Designing a minibinder against a bacterial BsuPI domain

The target, an intracellular proteinase inhibitor BsuPI domain-containing protein: MVSSSSPYYANIENEYYYFSLTPLSANERHCGFRLILKNKTTQTLTLDWNKTYYIHNNERKGGFIFDGVDYEYRNDPKRPEKIKPWDIFIKTIWPTVLASGERNQWTQMPMESGRHGVEATILLDGKIFTEKLNVQMSILEK

The starting binder, 78 residues long: MKRPPTREEIEKFYEEHKEEIEELAEEFKKEYPGYFFGNPKDNALDLLVFLFELKDIDDLDIPDDLRERLKKLIEKLN

Predicted complex (target, then binder):
Amino acid sequence: MVSSSSPYYANIENEYYYFSLTPLSANERHCGFRLILKNKTTQTLTLDWNKTYYIHNNERKGGFIFDGVDYEYRNDPKRPEKIKPWDIFIKTIWPTVLASGERNQWTQMPMESGRHGVEATILLDGKIFTEKLNVQMSILEK
Amino acid sequence: MKRPPTREEIEKFYEEHKEEIEELAEEFKKEYPGYFFGNPKDNALDLLVFLFELKDIDDLDIPDDLRERLKKLIEKLN
């Protein structure tokens, strides 16, 4: 089984930030995302993981897990990412609902066909931005 | 590049330069081990997409040698 996304990545840009989401492959299937958030301002830009959701077919399906998060604490509150002025934040993230494991270890399961993405909460100087990025995932038999 | 590439564009470029791109992806993985987690072809394709996705290669904190090699690859994509 081979999966492909259309487009290869989704992005949005405004005067405050550049935000991009790319599905990442392992064994010809997509399992997670590369998230990019570039701060285009002179102030701290904050990504709030606790209000950032994995979206599958337009429904919130929980949050994200990533390196440094033990499986047993996968649903605990996470510290926000604070991005310095003009700095870029890049992180590989996985939908927590697609993680399978025990205690401190987990593996990721592949994404099914459909629309996959993120609804992110971004904070800047007391303002709150909600950004949704999605890609269409197709699975081809090989 | 201002628009996301098509699947055909990425795969064609990979086939034309596969050894170079796979080598660059492996070198990049040494700097950012969490960025790629697939086989060499997966990682090479993901690197190519990353170069389109990333608006400015100079935003990355990578060795100058690697940066210049990636810039040369970007020039070939155009």

The target's site is mostly strands, carrying Y18, S20, T22, L24, R34, I36, I90, T92 and W94, with loops supplying Y8, Y9 and N27. The binder meets it chiefly through helix 2 and the flanking loops. All structures and changes in binding described here are predictions, not measurements. Each variant is compared with the template, the best design so far. Substitutions are always in the binder.

Q: Do P to M at position 5 and V to K at position 49 leave the binder's affinity intact?

A: No, predicted affinity drops sharply, and the variant cannot be placed reliably. Binder V49, in helix 2, rests against target Y8 and Y9, which loop residue P5 only grazes. A charged lysine plausibly suits these rings poorly, but neither substitution is tested alone.

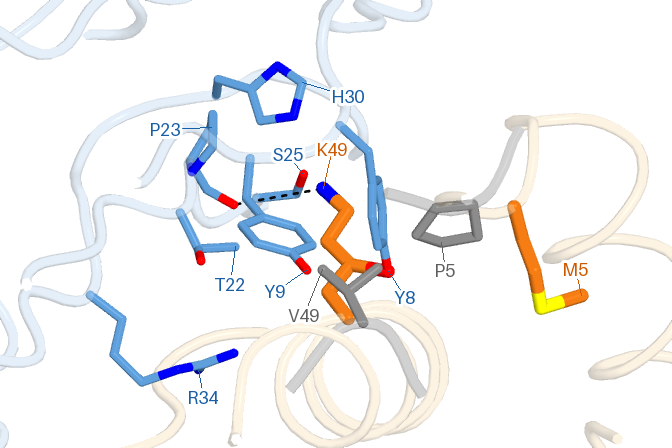
V to K at 49 and P to M at 5 near target Y8 and Y9, with old side chains gray, new ones orange and target residues blue. Throughout, dashed lines are the polar contacts of just the one model drawn; the text counts only contacts that most of the models share.

Q: With R to L at position 7 and F to V at position 37, does the binder hold on any differently?

A: Yes, its predicted hold weakens. In helix 1, leucine keeps arginine's contact with target Y8. Binder F37, in a loop, spans target L24, A26, T92 and W94, whereas valine reaches only L24. The smaller side chain probably leaves this patch underfilled.

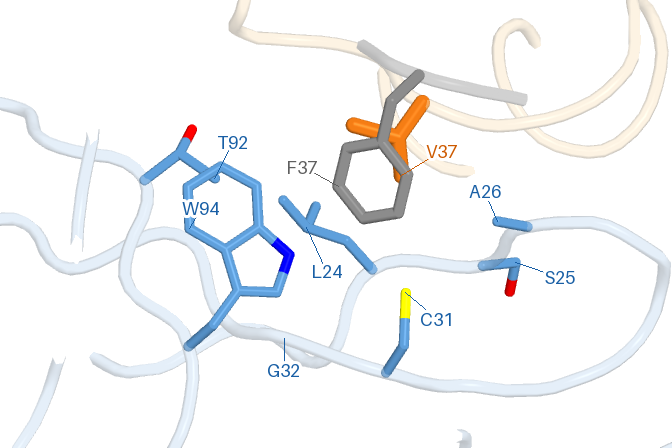
F to V at 37, with target L24, A26, T92 and W94.

Q: Would P to M at position 4 and R to P at position 7 make the binder better?

A: Probably not; it looks worse in the prediction. Loop residue P4 touches target P7 and Y9, and methionine keeps only Y9. Proline at 7 still meets target Y8 but may strain helix 1. The binder also loses hydrogen bonds to target Y9 and S25.

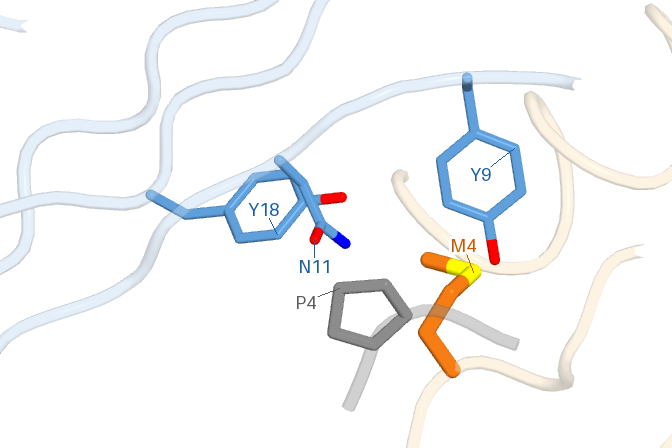
P to M at 4 near target Y9, N11 and Y18, with the old binder laid onto the new pose.

Q: Up, down or flat: how do R to N at position 3 and E to K at position 53 affect binding?

A: Far down, by prediction, with no dependable binding arrangement. Binder R3 hardly reaches target Y9. E53, in helix 2, hydrogen-bonds to target Y18, S20 and T22 and forms a salt bridge with target R34. Reversing its charge beside that arginine is the likelier cause.

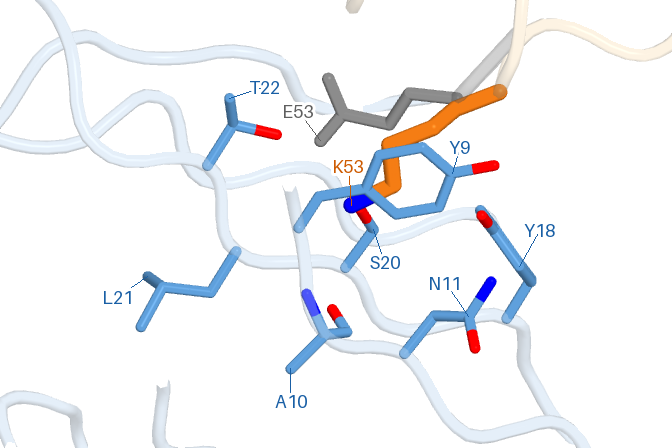
E to K at 53 near target Y18, S20 and T22, with the variant laid onto the earlier design's pose.

Q: Does affinity survive P to H at position 4 and D to E at position 46?

A: Not fully; predicted affinity falls. Histidine keeps proline's contacts and adds a hydrogen bond to the backbone of target Y9. In helix 2, glutamate keeps aspartate's bond to the backbone of target S25 and also reaches its side chain and target L24. Only binder D42's contact with S25 goes, so the contacts do not explain the decline.

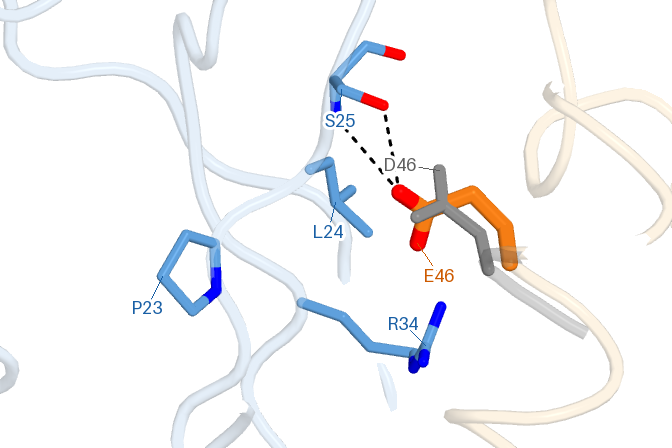
D to E at 46, with target L24, S25 and R34.

Q: If we swap in V to P at position 49 and E to F at position 53, does the hold change?

A: Yes, it is predicted to weaken greatly, and the model finds no convincing fit. Proline may disrupt helix 2 where it meets target Y8 and Y9, while phenylalanine cannot make glutamate's side-chain bonds to target S20, T22 and R34. Either could be responsible.

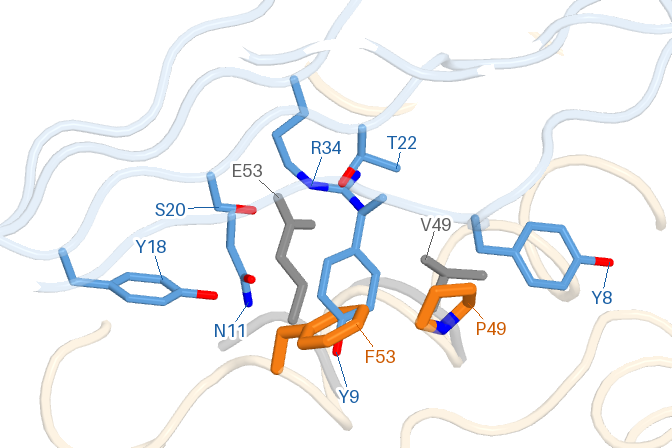
V to P at 49 and E to F at 53 near target Y8, Y9, S20 and T22, with the variant laid onto the earlier design's pose.

Q: Would Y to L at position 35 improve the binder?

A: Probably, yes; predicted binding improves. Tyrosine in this loop touches target I90, while leucine lies against both I90 and R34. A smaller, uncharged side chain seems to fit better here, even though binder D42 and D46 lose their contacts with target S25. This variant becomes the template.

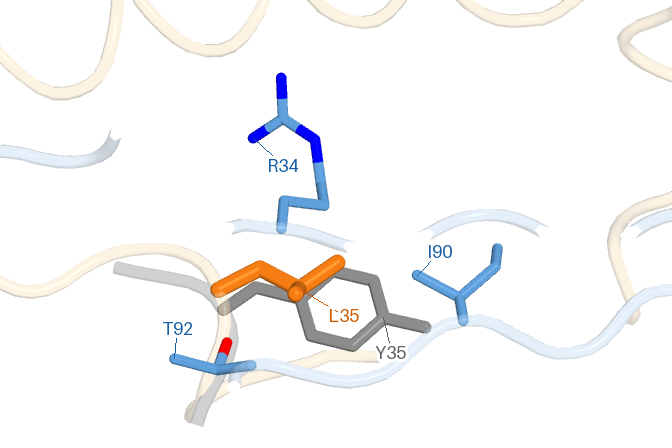
Y to L at 35, with target R34, I90 and T92.

Q: Up, down or flat: what do R to N at position 7 and L to K at position 35 do to binding?

A: Down, in the prediction. Asparagine adds a hydrogen bond to the backbone of target Y8, but lysine gives up leucine's contacts with target R34 and I90 and only brushes T92. The binder shifts, and its G34 loses a backbone bond to target T92. Repulsion between lysine and R34 may contribute.

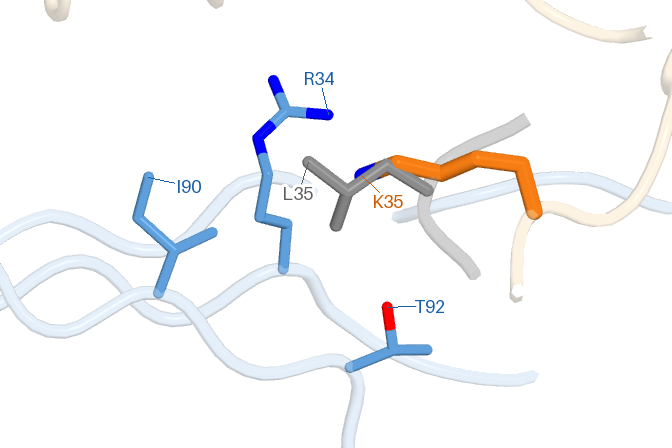
L to K at 35, with target R34, I90 and T92.

Q: Do F to Y at position 37 and E to Y at position 53 leave affinity intact?

A: No, predicted affinity falls steeply, and the binder's placement becomes uncertain. One tyrosine brings a hydroxyl to the nonpolar patch at target L24, A26 and W94. The other puts a bulky ring where glutamate bonds to target S20 and T22. Crowding there is plausible, though the two effects cannot be separated.

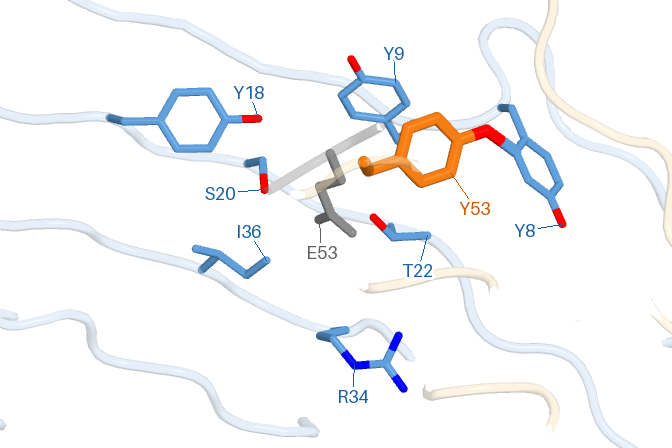
E to Y at 53, with target Y18, S20, T22 and R34.

Q: With L to F at position 60, does the binder hold on any differently?

A: Yes, its modelled hold loosens. Leucine, in the loop after helix 2, scarcely meets target I90. Phenylalanine makes fuller contact, while binder E53 loses some contact with target S20. The larger ring may nudge its neighbours, but the contacts give no clear explanation.

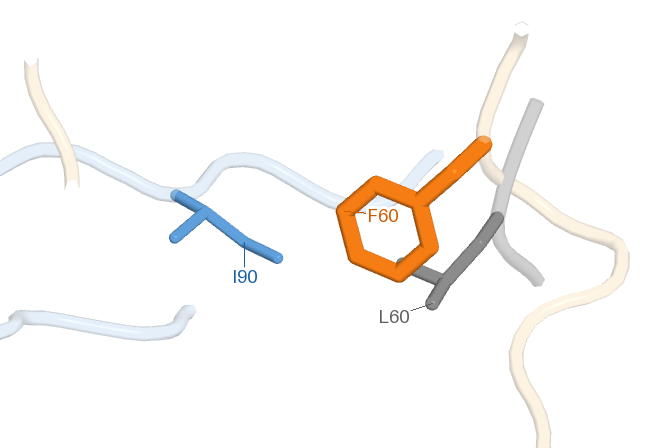
L to F at 60, with target I90.

Q: Would F to V at position 37 and E to I at position 53 make the binder better?

A: Probably not; predicted binding is worse. Valine keeps target L24 and W94 but loses A26. Isoleucine lies against target Y9, Y18 and I36, without glutamate's hydrogen bonds or salt bridge. Both losses could matter.

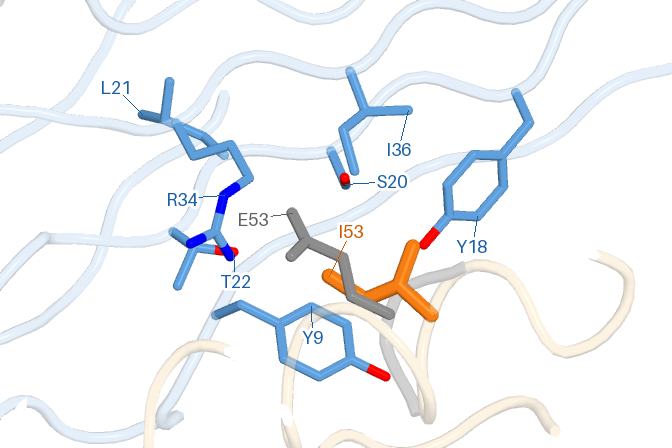
E to I at 53, with target Y9, Y18, S20, T22 and I36.

Q: Up, down or flat: how do P to R at position 4 and D to F at position 58 affect binding?

A: Down, as computed. Arginine keeps proline's contacts and adds a hydrogen bond to the backbone of target Y9, while loop position 58 has no lasting target contact either way. Binder F52 loses its own bond to Y9, and binder L35 leaves target I90, which may outweigh the gain.

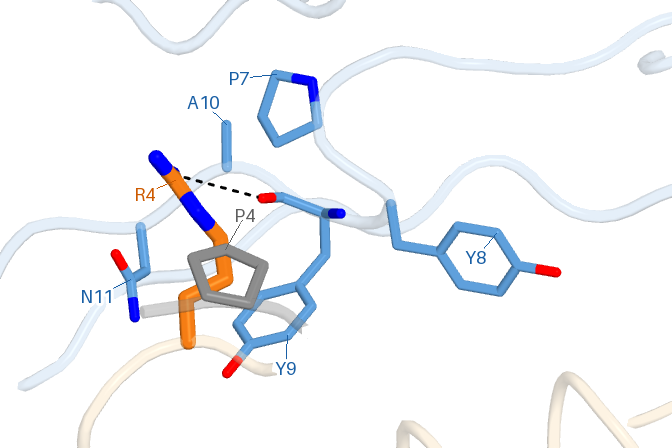
P to R at 4, with target P7, Y8 and Y9.

Q: Does E to N at position 53 leave affinity intact?

A: Yes, predicted affinity is about the same. Asparagine hydrogen-bonds to target Y18 and S20 and still touches Y9, but gives up T22, I36 and the salt bridge with R34. This suggests that a compact polar group can serve here without a negative charge. The template keeps E53.

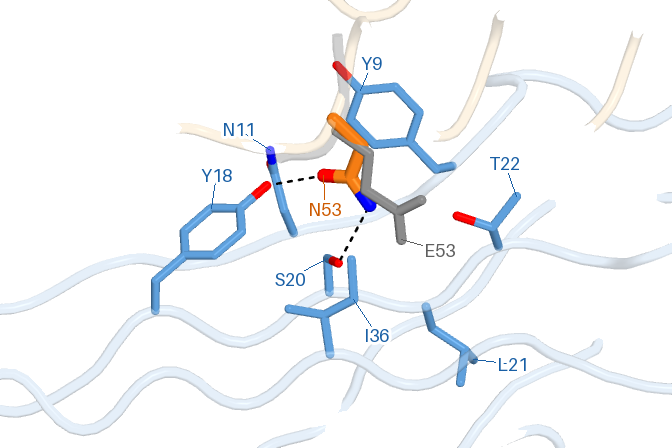
E to N at 53, with target Y9, Y18, S20 and T22.

Q: If we swap in L to Q at position 35 and E to N at position 53, does the hold change?

A: Yes, the binder is predicted to hold on better. Glutamine loses leucine's contact with target I90 but hydrogen-bonds to target R34 and T92. Asparagine bonds to target Y18, S20 and T22, and binder D46 takes over the salt bridge with R34. Since N53 alone makes little difference, Q35 appears to supply the gain, at least alongside N53. Both enter the template.

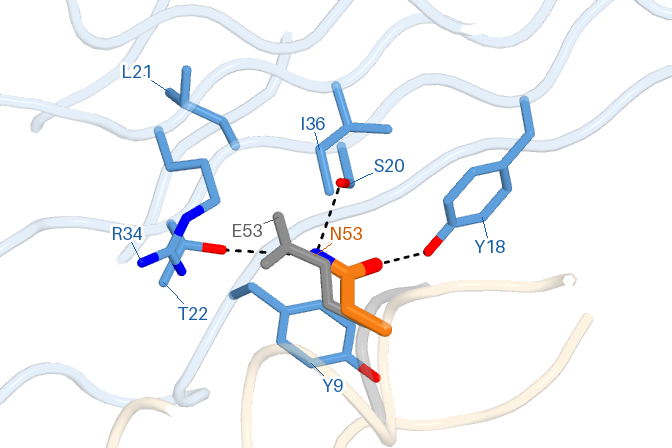
E to N at 53, with target Y18, S20, T22 and R34.

Q: Would K to R at position 55 make the binder better?

A: Probably not; predicted binding looks unchanged. Both side chains at this loop position form a salt bridge with target E13 and lean on Y18, so either long, positive residue seems to suit. Binder R7 and D46 lose their contacts with target Y8 and R34 at no evident cost. The template keeps K55.

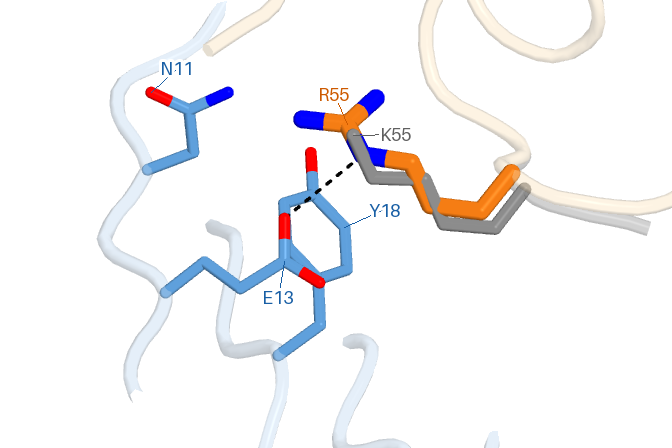
K to R at 55, with target E13 and Y18.

Q: Up, down or flat: what do R to Q at position 7 and L to K at position 60 do to binding?

A: Far down, by prediction. Glutamine still touches target Y8, while lysine loses leucine's faint contact with target I90. Elsewhere, binder N53 loses bonds to target Y18 and T22, and binder K55 loses its salt bridge. L60 may help position this region, but that remains a guess.

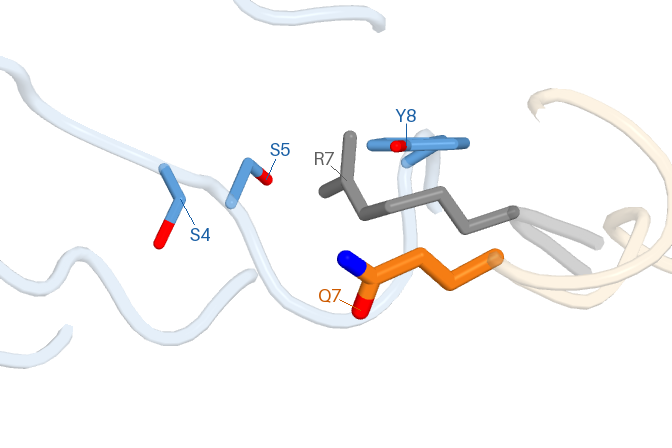
R to Q at 7, with target S4, S5 and Y8.

Q: Does N to I at position 53 leave affinity intact?

A: No, predicted affinity drops sharply. Isoleucine touches target Y9 and Y18, but the hydrogen bonds to Y18, S20 and T22 vanish. Binder K55 and D59 also lose contacts with target E13 and K38. This lone substitution is the clearest sign that the cluster of hydroxyls needs a polar partner.

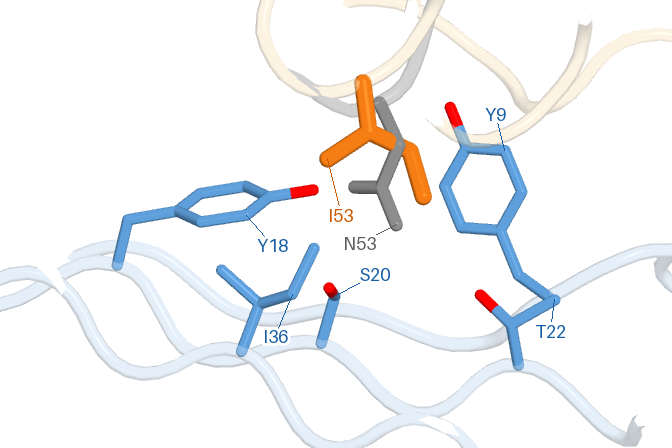
N to I at 53, with target Y9, Y18, S20 and T22.

Q: With D to E at position 42 and L to I at position 54, does the binder hold on any differently?

A: Yes, its predicted hold strengthens. In helix 2, the template's D42 has no lasting target contact. The longer glutamate lies against target S25 and A26 and hydrogen-bonds to S25 and the backbone of N27 and E28. Loop position 54 loses its faint contact with target I88, and binder Q35 its bond to target T92. Glutamate's reach is the likelier benefit, though it is not tested alone. Both substitutions enter the template.

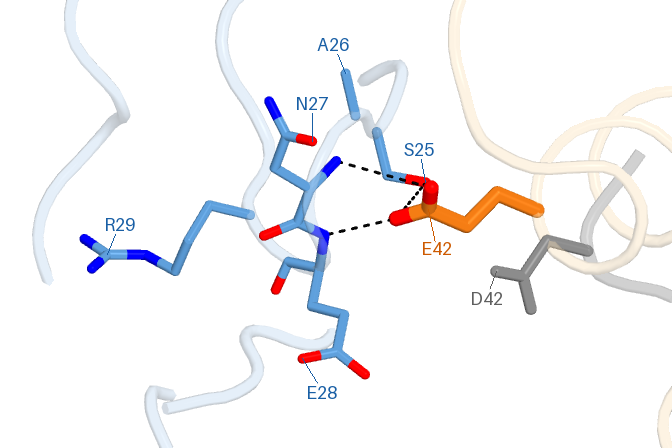
D to E at 42, with target S25, A26, N27 and E28.

That template is the best design overall, carrying Q35, E42, N53 and I54. It is predicted to bind far better than the start, with a confidently modelled interface.

Its sequence: MKRPPTREEIEKFYEEHKEEIEELAEEFKKEYPGQFFGNPKENALDLLVFLFNIKDIDDLDIPDDLRERLKKLIEKLN

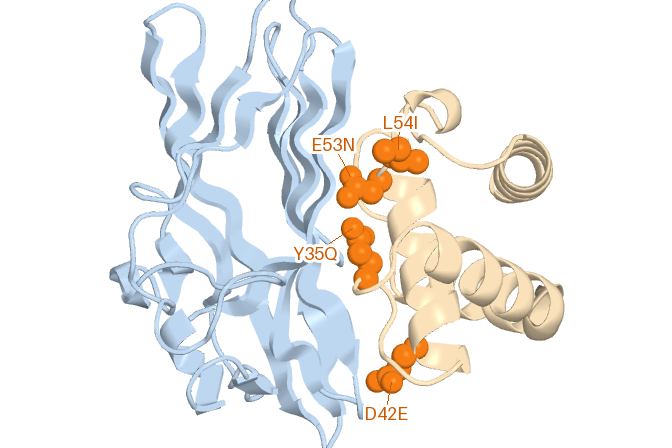
The whole final complex, with the target pale blue, the binder pale orange and side chains that differ from the start as orange spheres.

What does this target want? The predictions favor a modestly sized hydrogen-bonding residue, N or E, at binder position 53, facing target Y18, S20 and T22. They favor uncharged Q or L at 35 beside target R34, and probably a long glutamate at 42, reaching target S25 to E28.

Around these, the best design keeps nonpolar contacts: binder F37 on target L24 and W94, V49 on Y8 and Y9, F50 on I36 and I90, and P4 on P7 and Y9. Its salt bridges pair binder D46 with target R34, K55 with E13 (R serves equally), and D59 with K38.

The predictions disfavor isoleucine at 53 and phenylalanine at 60. On the weaker evidence of paired substitutions, they also disfavor aromatic residues at 53, lysine at 35, 49, 53 or 60, proline at 7 or 49, shrinking F37 and replacing P4. An added contact alone does not ensure better predicted binding.